Scientist: The target is an ASCH domain-containing protein from Cellulosilyticum: MGEENKVKTVLISVHEKYWHMIKNGEKTLEIRKTKPAGIEYPFKVLCYVTGGKGIQGEFICKGTLVTNVFQQLCNRSYLSLYELFAYANGKDLVAWDVSSVKSYDIPIQIEEVGINRAPQSWGYIK

The starting binder is a nanobody, numbered sequentially along its chain: QVQLQESGGGLVQPGGSLRLSCAASGFAVNDLNMRWYRQAPGEEREFVAFIMRGTVKTNYADSVKGRFTISRDNGKNTLYLQMNSLKPEDTAVYFCVARLSLPEVSWGQGTQVTVSS

Structure prediction before any mutation:
Amino acid sequence: MGEENKVKTVLISVHEKYWHMIKNGEKTLEIRKTKPAGIEYPFKVLCYVTGGKGIQGEFICKGTLVTNVFQQLCNRSYLSLYELFAYANGKDLVAWDVSSVKSYDIPIQIEEVGINRAPQSWGYIK
Amino acid sequence: QVQLQESGGGLVQPGGSLRLSCAASGFAVNDLNMRWYRQAPGEEREFVAFIMRGTVKTNYADSVKGRFTISRDNGKNTLYLQMNSLKPEDTAVYFCVARLSLPEVSWGQGTQVTVSS
Repeated sequence: MGEENKVKTVLISVHEKYWHMIKNGEKTLEIRKTKPAGIEYPFKVLCYVTGGKGIQGEFICKGTLVTNVFQQLCNRSYLSLYELFAYANGKDLVAWDVSSVKSYDIPIQIEEVGINRAPQSWGYIK
Repeated sequence: QVQLQESGGGLVQPGGSLRLSCAASGFAVNDLNMRWYRQAPGEEREFVAFIMRGTVKTNYADSVKGRFTISRDNGKNTLYLQMNSLKPEDTAVYFCVARLSLPEVSWGQGTQVTVSS
């Protein structure tokens, strides 16, 4: 009967360019090919900045949208229609809502969260 | 209450050495990930060295590898930065940093290191 008030945490790998756009409040959709299975909203997303730059911040994902109508994604994702089609490679995309962004004073190294390799796209944090 | 107090900074000639100390209170230095950062005038704070809690595993910025060594003395509850072969570009305020929890950190007050040419 009782509801669990637990926020699950995932880790994404994101290029520095897009992390800056997320941090600045410009990019409010993160585009991936999948989403966490059996997900409960909201969930926390840690942002590993590629190139060994560590986990530099986080956001809260309040919802996802699975879609093949990519035009609606361009403005909030800062990706062109061409880029979205190329990334999708004929498949649907999943837009992850980006809200409540927090930038860390000092990056968290992935070893500090108990992993030794950043995910190719995203992964669960225990 | 966590407190970090740096000391050992000063004026040194190029090629010289200094050892910075960071006296910790409110926690054991072996229990938390510890770091040194530095900030030169007009620059952003820059990572210098890291030592992992409970281990001797360390990591350094490329600019200081081979010249600087981070260490701790659990008996004195103190973090150290041994700085050798100092260069003018090492001139900065040096900060001791403790990772309290993810993502929270505590910063020391900083100690000035000046390497005069």

Colleague: All the structures and outcomes here are predictions, so real binding may differ.

Scientist: The binder's Val105, in CDR3, rests against the target's Ile106. Does V105A make it a better binder?

Colleague: No, a worse one is predicted, so the starting design remains the incumbent, our best so far. The variant cannot be placed reliably on the target. Alanine probably covers too little of Ile106.

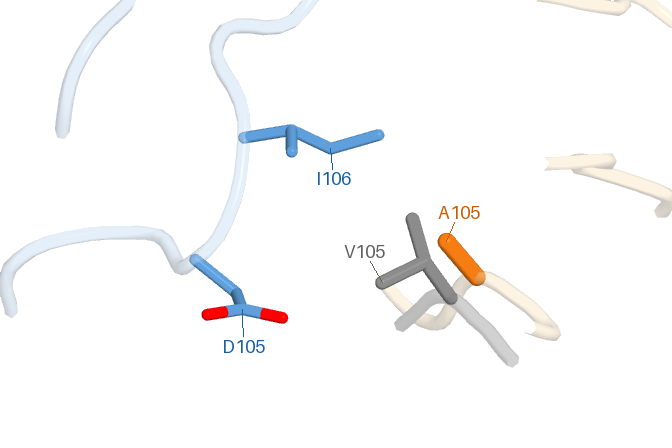
V105A is shown near target Asp105 and Ile106, with the old side chain gray, the new one orange and target residues blue. Each close-up shows one of several predicted models, with close polar atoms joined by dashes; a bond that most other predictions lack is treated as absent in the text.

Scientist: The binder's Glu104 forms a salt bridge with target Lys102. With E104D, is binding tightened or loosened?

Colleague: Seemingly neither, as modelled, and the incumbent stays. The shorter aspartate makes no lasting contact, which suggests that the bridge contributes little.

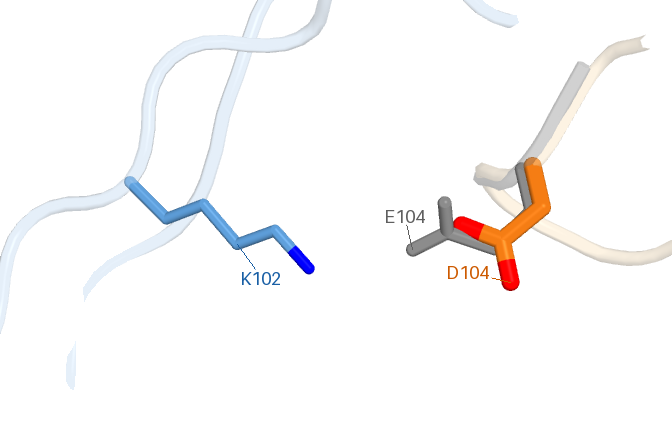
E104D is shown with target Lys102.

Scientist: Back at the binder's Val105, against target Ile106, would you expect V105M to destabilise the complex?

Colleague: Yes, it is predicted to be much less stable, so valine stays. No dependable binding arrangement emerges. Methionine is hydrophobic too, so valine's compact, branched shape may be what matters.

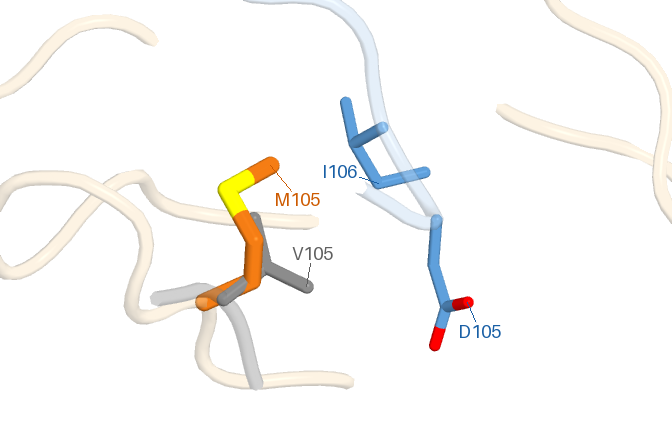
V105M is shown near target Asp105 and Ile106.

Scientist: Arg99, in CDR3, hydrogen-bonds to the target's backbone at Ile106 and Pro107 and forms a salt bridge with its Glu112. Does R99Q strengthen binding?

Colleague: No, predicted binding gets weaker, and arginine is kept. Glutamine only grazes target Ile106, Ile108 and Glu112. Elsewhere, binder Phe50 gains contact with target Gln109, and binder Val97 leaves Ile106. A shorter, neutral side chain apparently cannot both hold the backbone and pair with the acid.

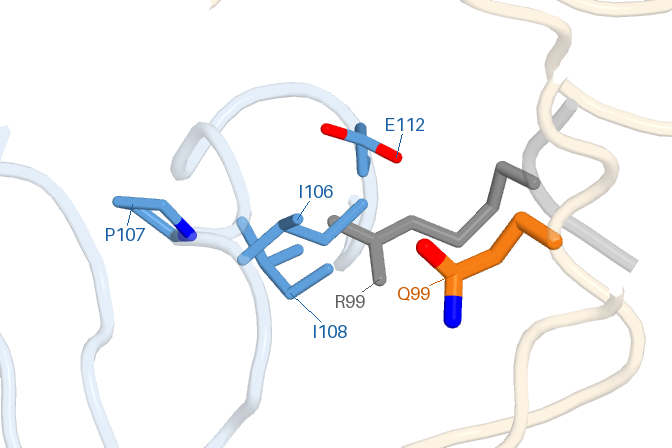
R99Q is shown with target Ile106, Pro107, Ile108 and Glu112.

Scientist: R99D puts an acid in place of that same backbone-binding, salt-bridging arginine. Is this variant a stronger binder?

Colleague: No, it is computed to be weaker and is dropped. Its placement is uncertain, but aspartate cannot donate arginine's hydrogen bonds and may repel target Glu112.

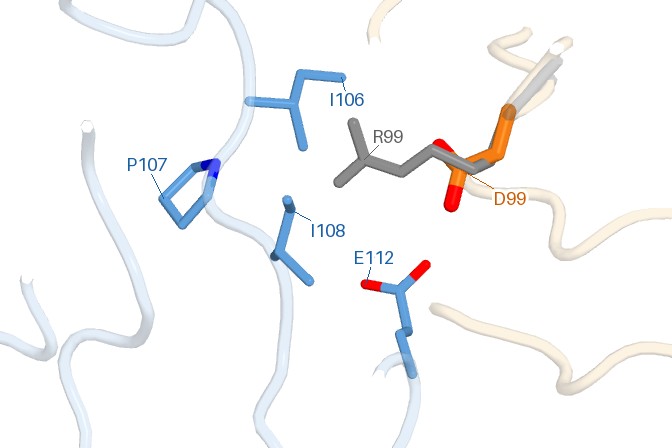
R99D is laid onto the earlier design's pose, beside target Ile106, Pro107, Ile108 and Glu112.

Scientist: Asn33, in CDR1, touches and hydrogen-bonds to target Glu112, while Met52, in CDR2, lies against target Glu111. Do N33S and M52L together make a better binder?

Colleague: Yes, by prediction they do, and this design becomes the incumbent. Ser33 touches Glu112 without the hydrogen bond, and Leu52 meets both glutamates. Binder Phe50 gains target Gln109, while binder Val97 loses target Ile106. The pair may fit the target's helix more snugly, though neither replacement can be credited alone.

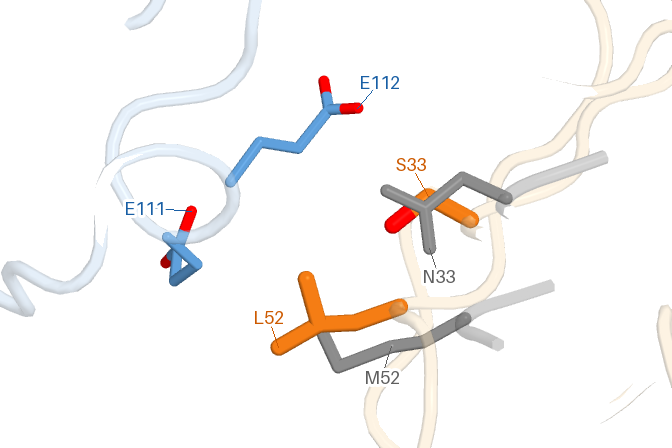
N33S and M52L are shown with target Glu111 and Glu112.

Scientist: The binder's Ser33 now touches target Glu112, and Leu102, in CDR3, touches target Ile108. With S33R and L102H, is binding tightened or loosened?

Colleague: Greatly loosened, by the look of the prediction, so neither is kept. There is no trustworthy arrangement to read contacts from. Arginine might crowd the site despite its complementary charge, or histidine might be too polar for Ile108.

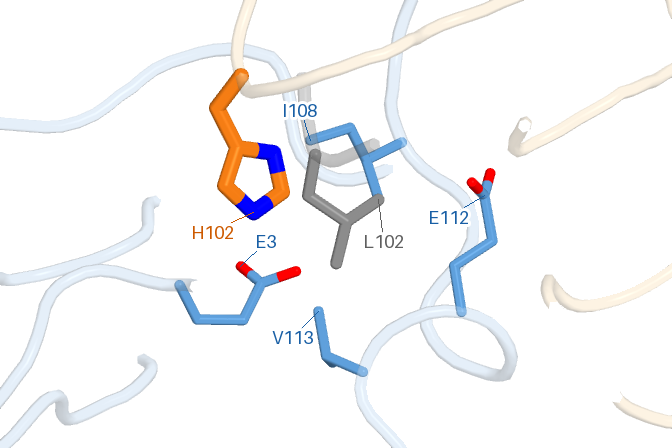
L102H is shown with target Glu3, Ile108, Glu112 and Val113.

Scientist: The binder's Leu52 lies across target Glu111 and Glu112. Would you expect L52F to destabilise the complex?

Colleague: Yes, the modelled complex is destabilised, and leucine stays. Phenylalanine touches the same residues, so the contacts alone don't explain it. Perhaps a rigid ring fits the helix less comfortably.

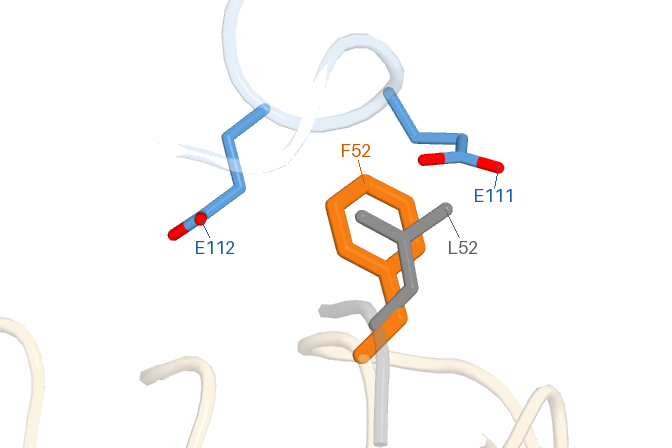
L52F is shown with target Glu111 and Glu112.

Scientist: S33T adds a methyl group to the binder's serine beside target Glu112. Does it strengthen binding?

Colleague: No, computed binding gets weaker, so serine stays. Threonine still touches Glu112. Binder Arg99 gains target Ile108, but binder Phe50 loses its contact with Glu112, so the added branch may disturb neighbouring packing.

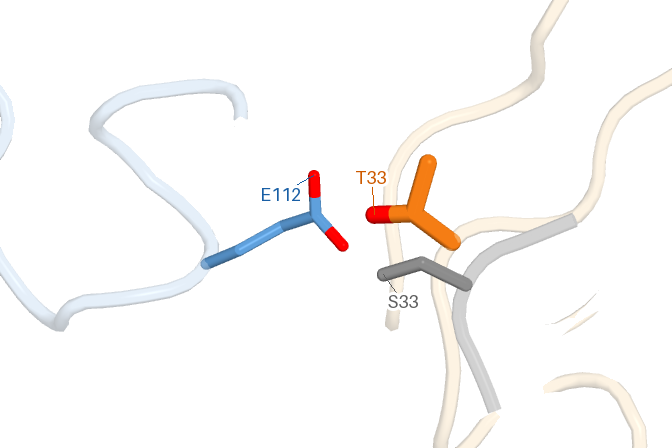
S33T is shown with target Glu112.

Scientist: Leu32, in CDR1, has no persistent contact with the target. Is the L32H variant a stronger binder?

Colleague: No, it is predicted to bind about as well, and the incumbent stands. Binder Arg99 picks up target Ile108, but histidine finds no steady partner, probably because this position lies outside the interface.

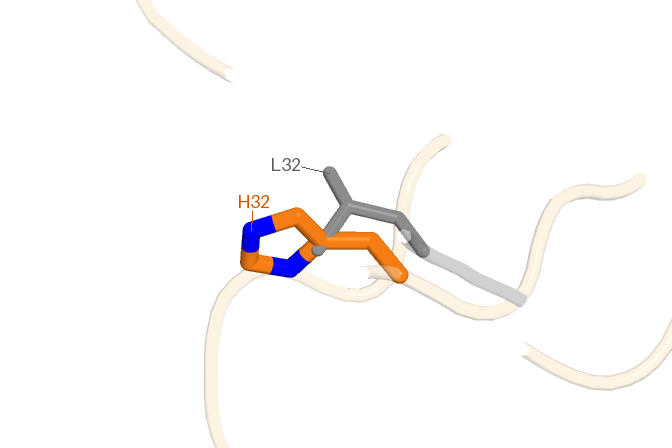
L32H is shown, with no target residue close enough to draw.

Scientist: Phe50, in CDR2, sits against target Gln109 and Glu112, and binder Leu102 against target Ile108. Do F50W and L102Y make a better binder?

Colleague: No, a worse one in the prediction, so both are dropped. Trp50 keeps Gln109 but loses Glu112. Tyr102 reaches target Leu46 as well as Ile108, which binder Arg99 also touches. The loss at Glu112 may outweigh those gains, but the two replacements can't be separated.

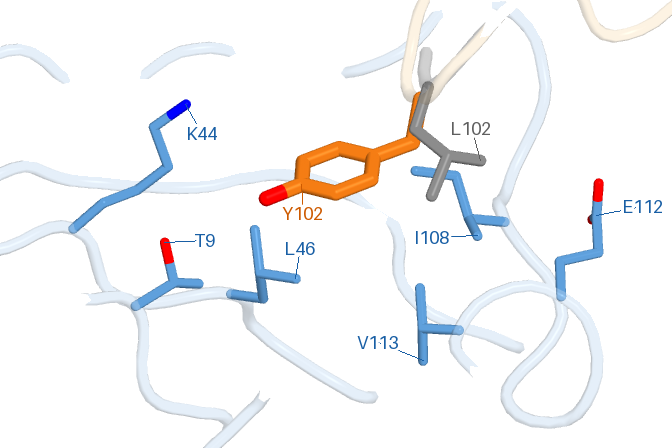
L102Y is shown among target residues including Leu46, Ile108 and Glu112.

Scientist: Arg53, in CDR2, hydrogen-bonds to the backbone of target Glu112. With R53Y, is binding tightened or loosened?

Colleague: Seemingly neither, as computed, so arginine remains. Tyrosine leans against Glu112 instead, and that packing may make up for the lost hydrogen bond.

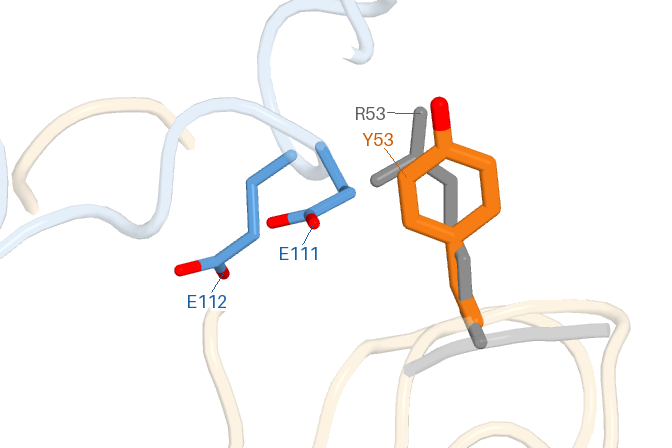
R53Y is shown with target Glu111 and Glu112.

Scientist: Binder Phe50 contacts target Gln109 and Glu112, and binder Leu52 contacts target Glu111 and Glu112. Would you expect F50M with L52I to destabilise the complex?

Colleague: Yes, it is expected to be less stable, and the incumbent holds. Met50 keeps only Gln109, and Ile52 only Glu111. Reduced packing around Glu112 is a plausible cause, though either replacement could be responsible.

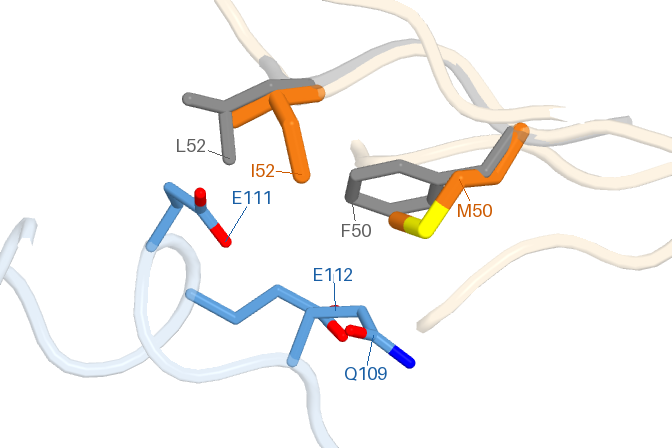
F50M and L52I are shown with target Gln109, Glu111 and Glu112.

Scientist: Pro103, in CDR3, rests on target Tyr104. Does P103A strengthen binding?

Colleague: Yes, it strengthens predicted binding and joins N33S and M52L in the incumbent. Alanine still touches Tyr104, while binder Ser33 gains a hydrogen bond to target Glu112 and binder Arg99 settles against target Ile108. Removing proline's backbone constraint may let the loop and its neighbours seat better.

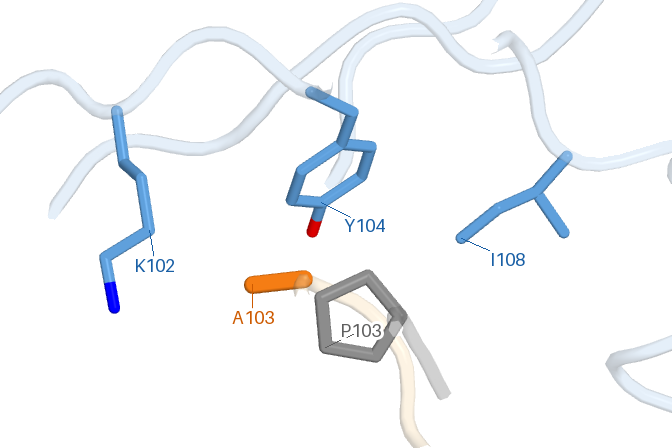
P103A is shown with target Lys102, Tyr104 and Ile108.

Scientist: In this incumbent, binder Val105 still lies against target Ile106. Is the V105R variant a stronger binder?

Colleague: No, it is modelled as far weaker, so valine stays. Arg105 touches Ile106 and hydrogen-bonds to its backbone. Binder Arg99, however, loses its bonds to the target's backbone at Ile106 and Pro107, while gaining packing against Glu112. The new arginine seems to displace a more useful one.

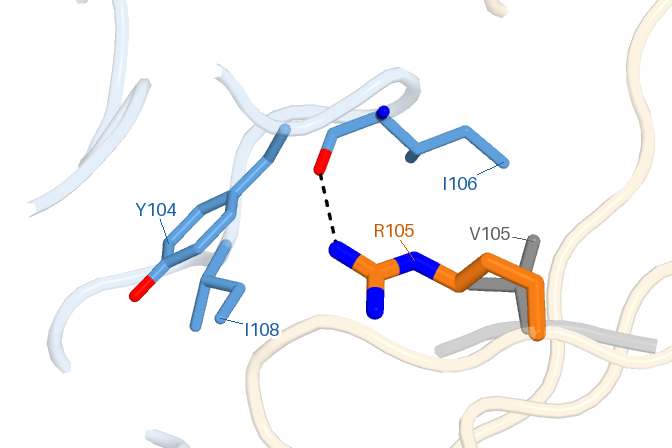
V105R is shown with target Tyr104, Ile106 and Ile108.

Scientist: In CDR2, Phe50 touches target Gln109 and Glu112, and Lys57 lies along target Glu111, forming a salt bridge. Do F50Y and K57R make a better binder?

Colleague: No, a far worse one is predicted, and neither is kept. Tyr50 retains only Gln109, and Arg57 has no stable contact despite keeping the positive charge. Losing the bridge, the Glu112 packing or both probably accounts for it.

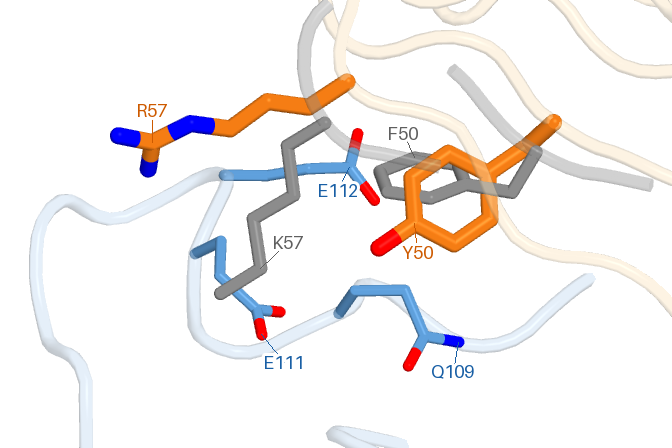
F50Y and K57R are shown with target Gln109, Glu111 and Glu112.

Scientist: Which design is best overall?

Colleague: The one carrying N33S, M52L and P103A. It is predicted to bind far better than the starting design, with moderate confidence in its interface. Its sequence is: QVQLQESGGGLVQPGGSLRLSCAASGFAVNDLSMRWYRQAPGEEREFVAFILRGTVKTNYADSVKGRFTISRDNGKNTLYLQMNSLKPEDTAVYFCVARLSLAEVSWGQGTQVTVSS

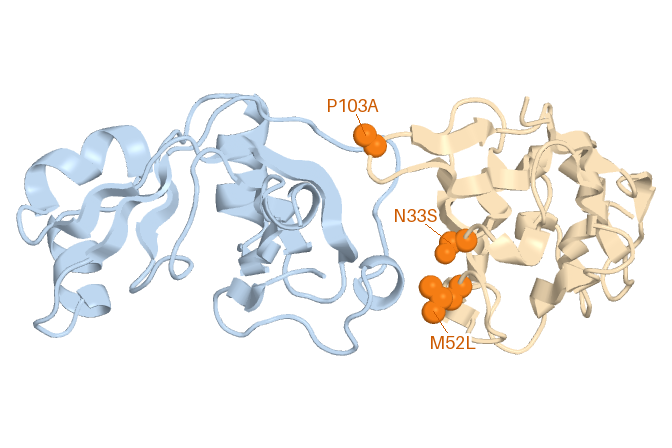
The whole final complex is shown with the target pale blue, the binder pale orange and the side chains that differ from the start as orange spheres.

Scientist: What does this target want from a binder?

Colleague: The predictions favor a binder that grips both the target's loop around Ile106 and its helix at Glu111 and Glu112. Binder Arg35 and Arg99 link the two, each hydrogen-bonding to the loop's backbone and pairing with Glu112. Around them, binder Tyr37, Trp107 and a compact Val105 cover target Ile106, binder Leu102 meets target Ile108, and alanine is preferred to proline at binder position 103.

At the helix, they favor the binder's small Ser33, with Phe50 and Leu52 fitted against target Glu112 and binder Lys57 paired with target Glu111, though the replacements at 50, 57 and 102 come only in pairs. Binder positions 32, 53 and 104 tolerate the one alternative tried at each.

They weigh against removing Arg99's charge or competing for its backbone partners, shrinking or lengthening Val105, branching at 33, and a phenyl ring at 52. Even chemically similar replacements fare poorly in the designs that give up packing against target Glu112.